The site on the TnpV protein poses a mixed chemical problem: its helices set aromatic and aliphatic side chains beside glutamates and polar amides, so a binder must cover greasy surface without stranding charges or hydrogen-bonding groups.

The target sequence: MEITYRQVGDYLLPELELRSEEIRIIGKYGMLRRTYLKEYKPGWYQSMILTGKLDKHLADVEEQATIRFEQIVKQMKKAEGVTEELKNENQFVWIQKMNNIQARAMEIIGEELIFV

The starting nanobody: EVQLVESGGGLVQPGGSLRLSCAASGFTFRFYRIAWFRQAPGKEREGVSGILAGSGSTYYADSVKGRFTISSDNAKNTVYLQMNSLRPEDTAVYYCARSILTSYGFLFASGYSYWGKGTLVTVSS

Here is the predicted structure of the unmutated complex.
């Protein structure tokens, strides 16, 4: 862990900087995955804690889910004609279609990567 | 497989009460939000009430606030809608829907990806 300082008024205050594996940010998908493992797969969860693999697993799930979500949304937008032209012609319909695409994409992510 | 099964609909007089049930299976219930929507003949589907299955937080459309109460029994994976002081304008097919807990508006139908088949509620003298 490297400690850096920043100036606040006349004082230098320490800033905690996390390095190494902690640089990989555990976002929304990683936090859902952790909660799922802890509550529904407790043996697997404990195994990952004991072997020191949990943080990497959660970061990997976050990264994979982020990439997969964007891929699914892009594919659904193309398949369903959700384009900039639609947005300009009827913004309300475009918003409704985008909301639905994102909801369906999240369901796929949950089924494929998070709640397994 | 994922299933949402509504029940409890029927015919009731104005001022009466009904309790709808939405039985859920095939998914990890606690990580989802569950909402009731309704659709009257010739009208668009509208949000009625919703609940976060994990926290128990609830939401209501203004038109039903104070008359309807949503609740969940997480042990049975079931959401209930207690409908009191029913009015003829409450007549509709009532649908149960789910989505993963997200930032989308709770009562917007477009934010829900999985829907039950519906149960008919008729409020008539």
């Amino acid at each position: 862990m490297e400690i850096t300082y920043r100036q606040v008024g006349d004082y230098l205050l320490p800033e905690l900087e996390l390095r190494s594996e902690e640089i990989r940010i555990i976002g929304k998908y990683g936090m859902l995955r952790r909660t799922y493992l802890k509550e529904y797969k407790p043996g697997w969860y404990q195994s990952m804690i004991l072997t020191g693999k949990l943080d990497k697993h959660l970061a990997d799930v976050e990264e994979q889910a982020t990439i997969r979500f964007e891929q699914i949304v892009k594919q659904m937008k193309k398949a369903e004609g959700v384009t900039e032209e639609l947005k300009n012609e009827n913004q309300f319909v475009w918003i409704q279609k985008m909301n639905n695409i994102q909801a369906r994409a999240m369901e796929i992510i949950g089924e494929e990567l998070i709640f397994v | 497989e994922v299933q949402l099964v509504e029940s409890g609909g029927g015919l009731v007089q104005p001022g009466g009460s009904l309790r709808l049930s939405c039985a859920a299976s095939g998914f990890t219930f606690r990580f989802y939000r569950i909402a009731w929507f309704r659709q009257a003949p010739g009208k668009e589907r509208e949000g009625v009430s919703g609940i976060l299955a994990g926290s128990g937080s609830t939401y209501y459309a203004d038109s039903v606030k104070g008359r309807f109460t949503i609740s969940s029994d997480n042990a049975k994976n079931t959401v209930y809608l207690q409908m009191n002081s029913l009015r003829p304008e409450d007549t509709a097919v009532y649908y149960c829907a789910r989505s993963i807990l997200t930032s989308y508006g709770f009562l917007f139908a477009s934010g829900y990806s999985y829907w039950g088949k519906g149960t008919l509620v008729t409020v008539s003298s």

All structures and outcomes here are computed judgments of the interface, and none has been tested by experiment. Numbering is sequential along each chain, not by an antibody scheme. Each step mutates the incumbent, the best nanobody so far, and its mutations are kept only if it takes over.

The opening step is T28→M/Y32→K in CDR1, where T28 rests on target Y40 and Y32 on target F115. Predicted affinity falls. The variant has no reliable pose, and either mutation could be responsible.

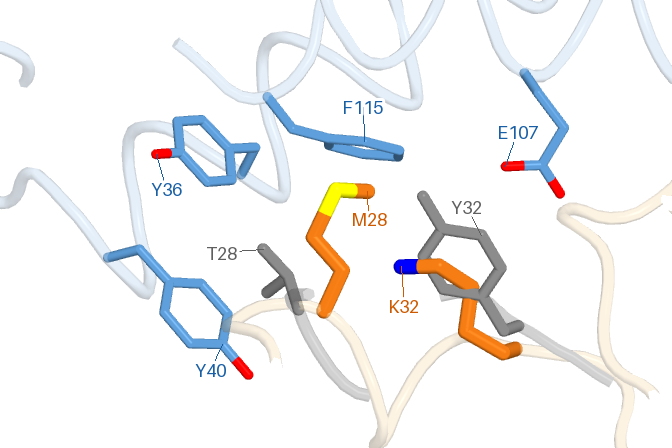
T28→M/Y32→K on the earlier pose, with old side chains gray, new ones orange, and target Y36, Y40, E107 and F115 blue. Throughout, dashed lines are the polar contacts of just the one model drawn; the text follows the consensus of the predictions, so the two can differ.

Y32→K alone again replaces the ring lying against target F115. This too is a poorer predicted binder, with no settled placement. The lysine is enough to do harm, probably because a flexible, charged chain cannot replace aromatic packing.

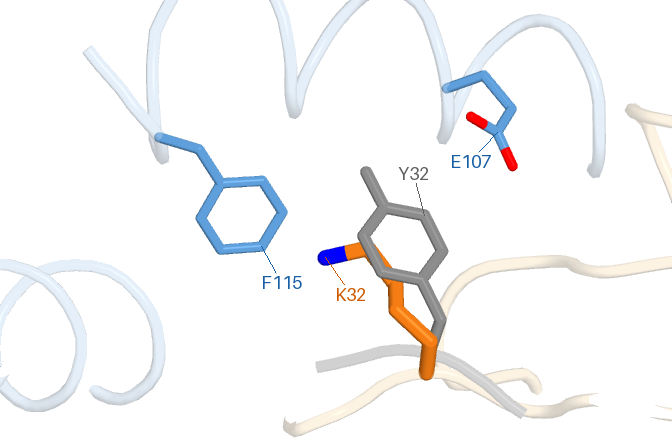
Y32→K on the earlier pose, near target E107 and F115.

T28→P/S99→N changes the threonine on target Y40 and a CDR3 serine that grazes target E107. The pair ranks better and becomes the incumbent. P28 now meets target Y36, Y40 and F115, while N99 remains marginal. Proline's nonpolar ring plausibly suits this aromatic cluster, though its contribution is not isolated.

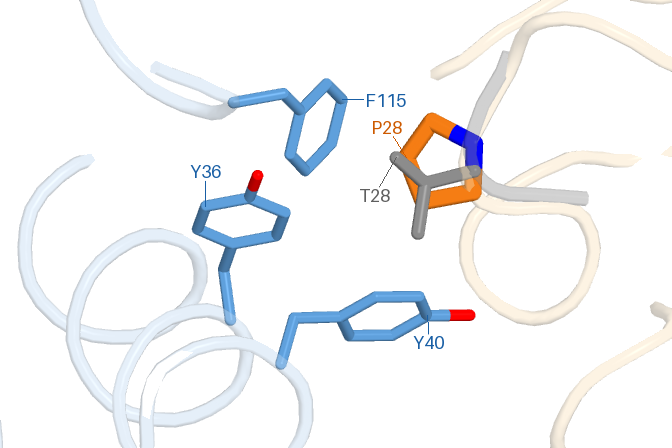
T28→P beside target Y36, Y40 and F115.

S113→D alters a CDR3 serine lying against target A103 and R104. Predicted affinity drops sharply, and no dependable pose remains. Although target R104 is positive, target E107 is also close, so the carboxylate may be repelled or too costly to bury.

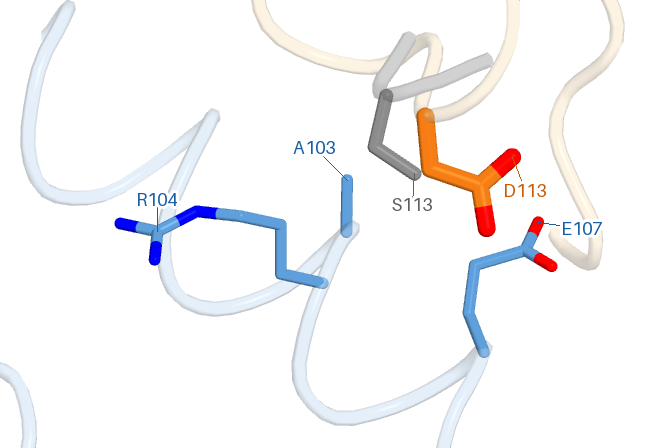
S113→D on the earlier pose, near target A103, R104 and E107.

R98→N replaces the CDR3 arginine that forms a salt bridge with target E107. It is expected to hurt badly. The complex cannot be placed with confidence, presumably because asparagine has neither the charge nor the reach for that bridge.

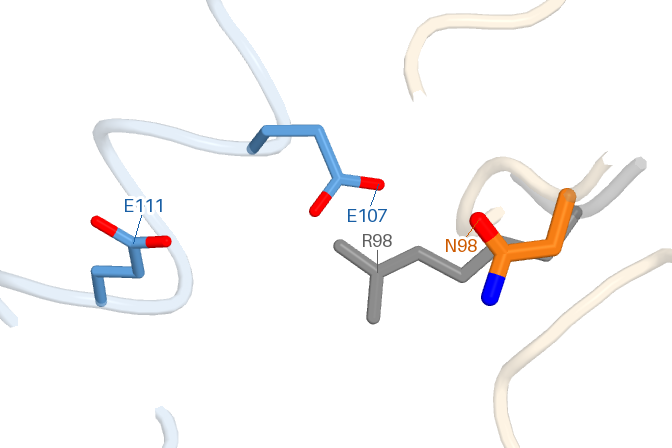
R98→N with target E107 and E111.

In P28→I/Y112→M, the proline sits on the target's aromatic cluster, while the CDR3 tyrosine only brushes target N100 and A103. The variant ranks far worse and has no trustworthy pose. Lost proline packing or altered loop shape could explain it, but the two mutations cannot be separated.

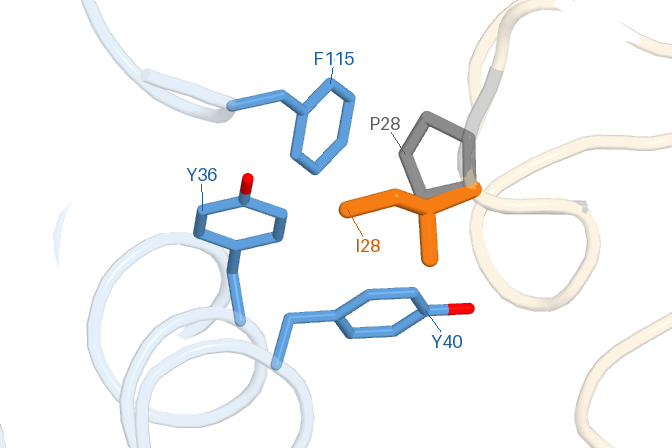
P28→I on the earlier pose, near target Y36, Y40 and F115.

G54→R adds a side chain at a CDR2 position with no steady target contact. Predicted affinity rises, and the arginine is kept. It forms a salt bridge with target E39, which apparently outweighs losing binder R30's packing on that glutamate and binder Y104's contacts with target Q102.

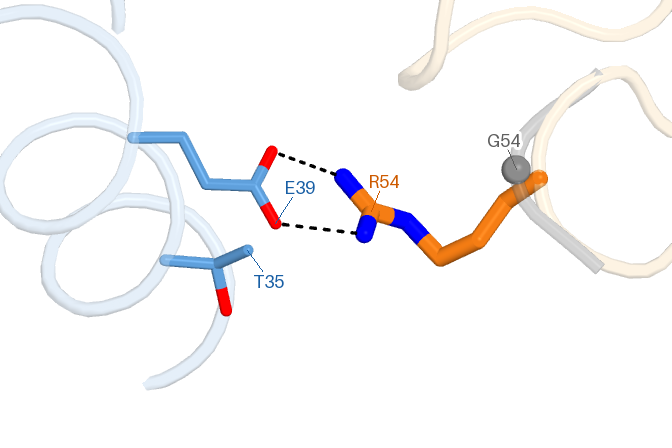
G54→R with target T35 and E39.

R30→Y/L101→I changes a CDR1 arginine still bridged to target E39 and a CDR3 leucine on target M106. The result is a much poorer predicted binder, with an uncertain pose. Removing the charge pair is a plausible cause, although the isoleucine may contribute in this setting.

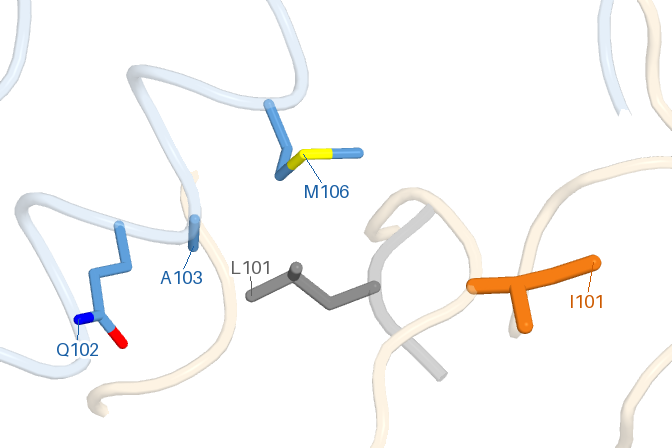
L101→I with target Q102, A103 and M106.

Next is F29→H/S110→N. F29 in CDR1 hardly reaches target Y40, whereas S110 in CDR3 lies against target Q96 and makes backbone hydrogen bonds with target N100. Predicted affinity is far lower. With no credible pose, I can only suggest that histidine unsettles CDR1 or that asparagine fits the serine's space poorly.

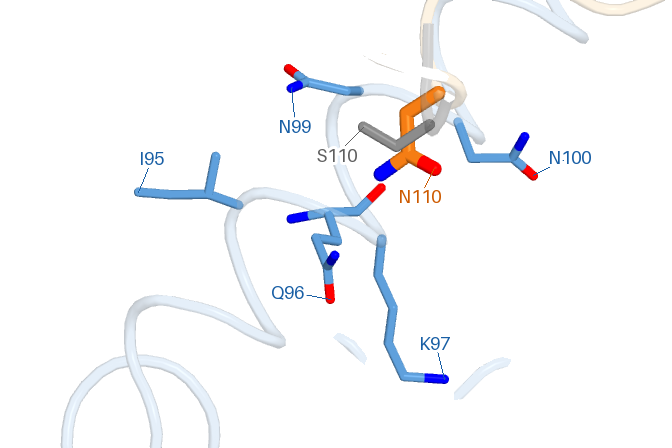
S110→N on the earlier pose, near target I95, Q96, K97, N99 and N100.

I100→F/T102→L changes two CDR3 residues. I100 contacts target M106 and F115, with a backbone hydrogen bond to target E107, while T102 has no consistent partner. The pair is expected to help and is carried forward. F100 keeps those contacts and adds target L32. L102 nestles against target L16, Y29, L32 and M106 and makes a backbone hydrogen bond to target Q102. The pose shifts, bringing binder L52 and L101 onto target I3 and binder Y59 onto target L12. Greater hydrophobic burial is the likely gain, though neither mutation can claim it alone.

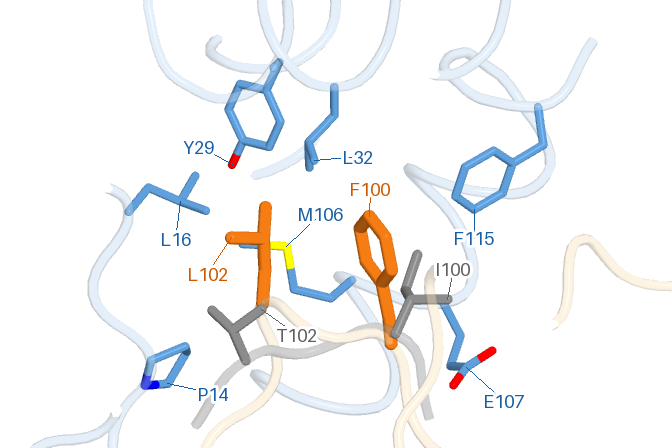
I100→F/T102→L, with the old binder laid onto the new pose, among target P14, L16, Y29, L32, M106, E107 and F115.

L101→F/F106→W enlarges two CDR3 residues, the first touching target I3 and L32, the second target L12. Predicted affinity falls steeply. The pose moves again: F101 meets target L12 and L32, W106 finds no stable partner, and binder L52 and Y59 lose their packing. The extra bulk seems to displace neighbouring contacts.

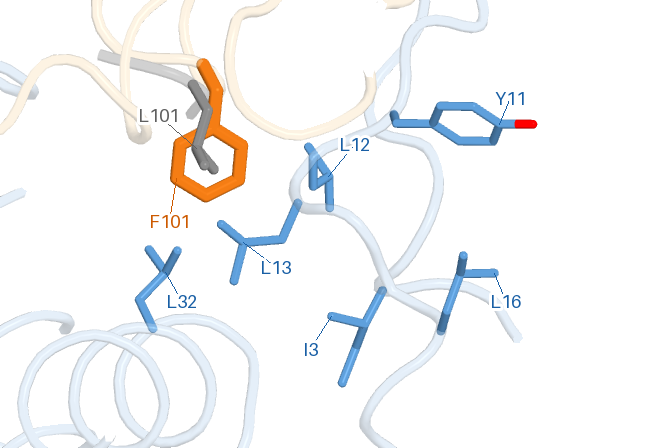
L101→F among target I3, Y11, L12, L13, L16 and L32.

R33→W/S110→H replaces a CDR1 arginine that skims target Y5 and the serine with a backbone hydrogen bond to target N100. It ranks worse. Yet W33 packs against target Y5 and L12, and H110 keeps the backbone bond while engaging target Q96 and N99. The cost may lie elsewhere, since binder L102 and Y104 lose their backbone hydrogen bonds to target Q102.

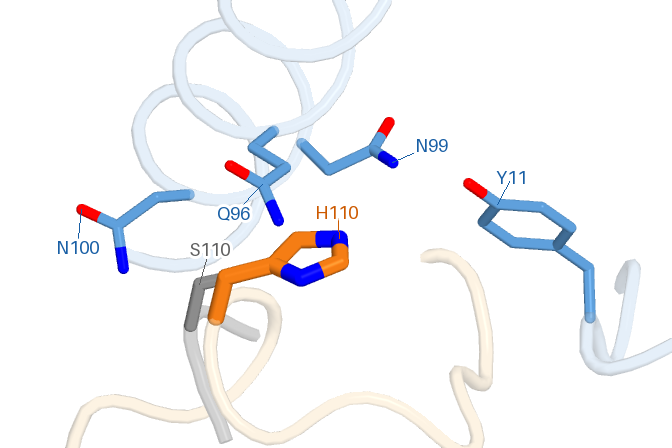
S110→H with target Y11, Q96, N99 and N100.

L101→I/S113→T changes the leucine on target I3 and L32 and a serine now barely reaching target R104 and E107. This is a better predicted binder and the new incumbent. I101 retains only target L32, and binder L52 loses its packing, but T113 settles against target A103, R104 and E107. Threonine's added methyl may supply the gain, though it is not tested alone. Isoleucine at 101, earlier part of a losing pair, is evidently acceptable here.

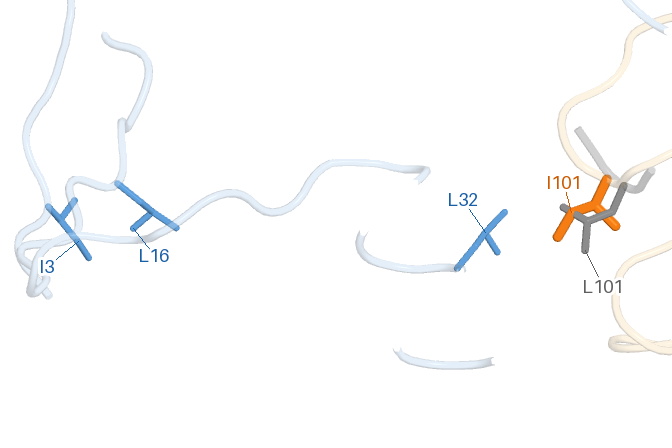
L101→I with target I3, L16 and L32.

P28→M/S110→G replaces the proline on the aromatic cluster and a serine now hydrogen-bonded to target Q96 as well as N100. Predicted affinity is lower. M28 touches the same aromatics, but binder G110 keeps only a backbone bond to target N100, and the bonds to target Q102 disappear. Losing the hydroxyl, or loosening either loop, could be responsible.

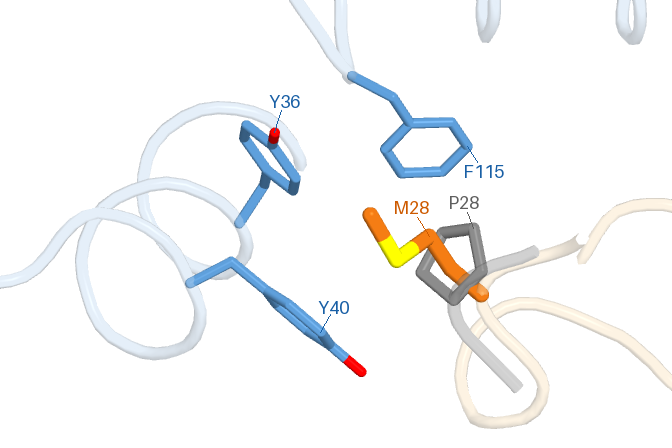
P28→M beside target Y36, Y40 and F115.

F100→P/S103→T alters the ring on target L32, M106 and F115 and a CDR3 serine on target A103. The pair is expected to hurt. P100 contacts target A103, M106 and E107, T103 moves to target M106, and the bonds to target Q102 are lost again. Proline probably cannot span the hydrophobic patch and may reshape the loop.

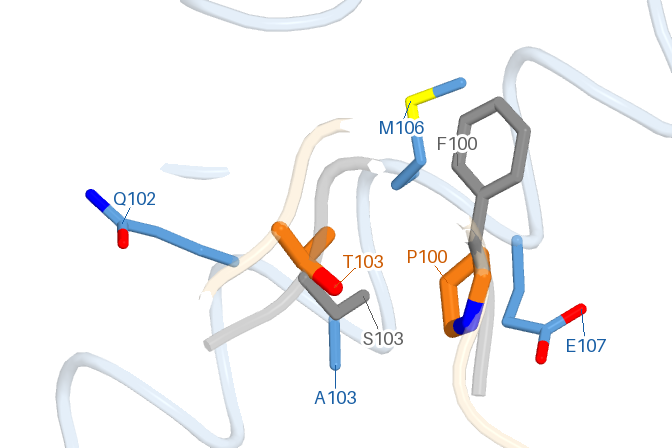
F100→P/S103→T, with the old binder laid onto the new pose, near target Q102, A103, M106 and E107.

In F31→I/Y112→H, the CDR1 phenylalanine lies among target L32, T35, Y36, Y40 and F115, while the tyrosine just grazes target N100. The variant ranks far worse. I31 no longer reaches target T35 or Y40, H112 stays peripheral, and the backbone bonds to target Q102 go. An underfilled pocket is a reasonable, unproven explanation.

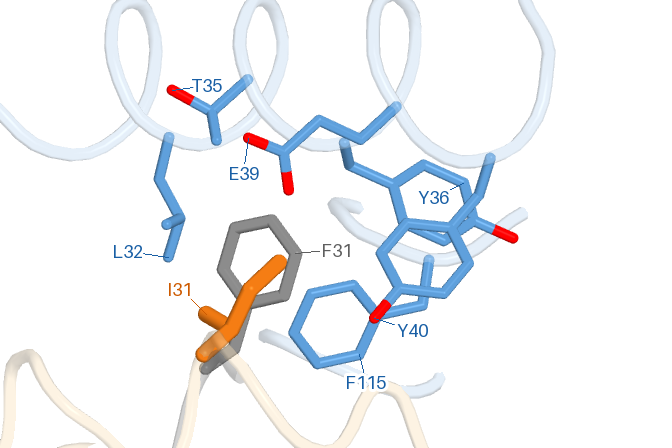
F31→I among target L32, T35, Y36, E39, Y40 and F115.

F31→W/Y32→W enlarges that same phenylalanine and the tyrosine on target F115. Predicted affinity is much lower. W32 keeps its partner, but W31 loses target Y36, binder P28 loses target Y40, and the backbone bonds to target Q102 break. The indoles may be too large to sit together here.

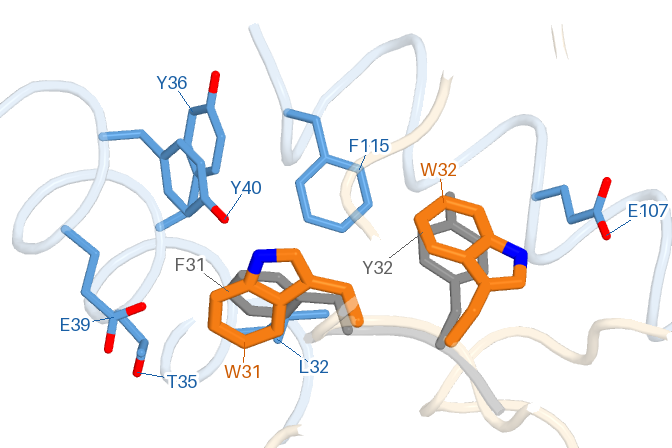
F31→W/Y32→W among target L32, T35, Y36, E39, Y40, E107 and F115.

The best design overall carries T28→P/G54→R/S99→N/I100→F/L101→I/T102→L/S113→T. It ranks far better than the start, and its interface is predicted with confidence.

Its sequence: EVQLVESGGGLVQPGGSLRLSCAASGFPFRFYRIAWFRQAPGKEREGVSGILARSGSTYYADSVKGRFTISSDNAKNTVYLQMNSLRPEDTAVYYCARNFILSYGFLFASGYTYWGKGTLVTVSS

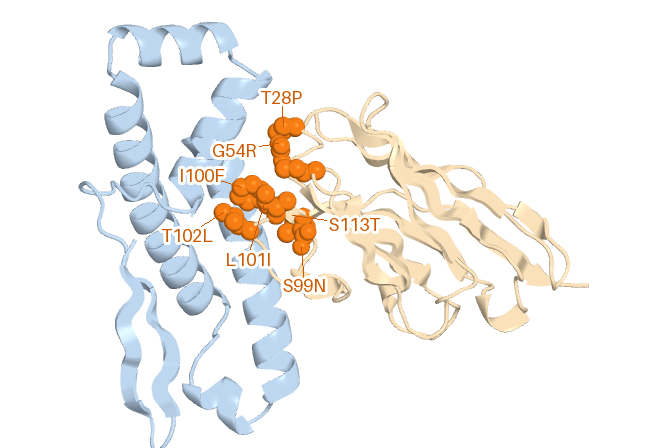
The final complex, with the target pale blue, the binder pale orange and side chains that differ from the start as orange spheres.

The predictions favor a closely fitted hydrophobic centre. Binder P28, F31 and Y32 cover the target's Y36, Y40 and F115 cluster, while an aromatic F100 and aliphatic I101 and L102 gather around target L32. Beside these, they favor binder arginines at 54 and 98, paired with target E39 and E107 respectively. Small, neutral hydroxyl residues suit the remaining helical surface, with binder S110 at target Q96 and N100 and binder T113 at target A103, R104 and E107.

The clearest things to avoid, each tested singly, are lysine at binder position 32, asparagine at 98 and aspartate at 113. Paired mutations also argue, less directly, against resizing binder F31, replacing P28, R30 or S110, and enlarging 101 and 106 together. Extra contacts alone do not secure higher predicted affinity, and the favored designs preserve the backbone hydrogen bonds from binder L102 and Y104 to target Q102 once they have formed.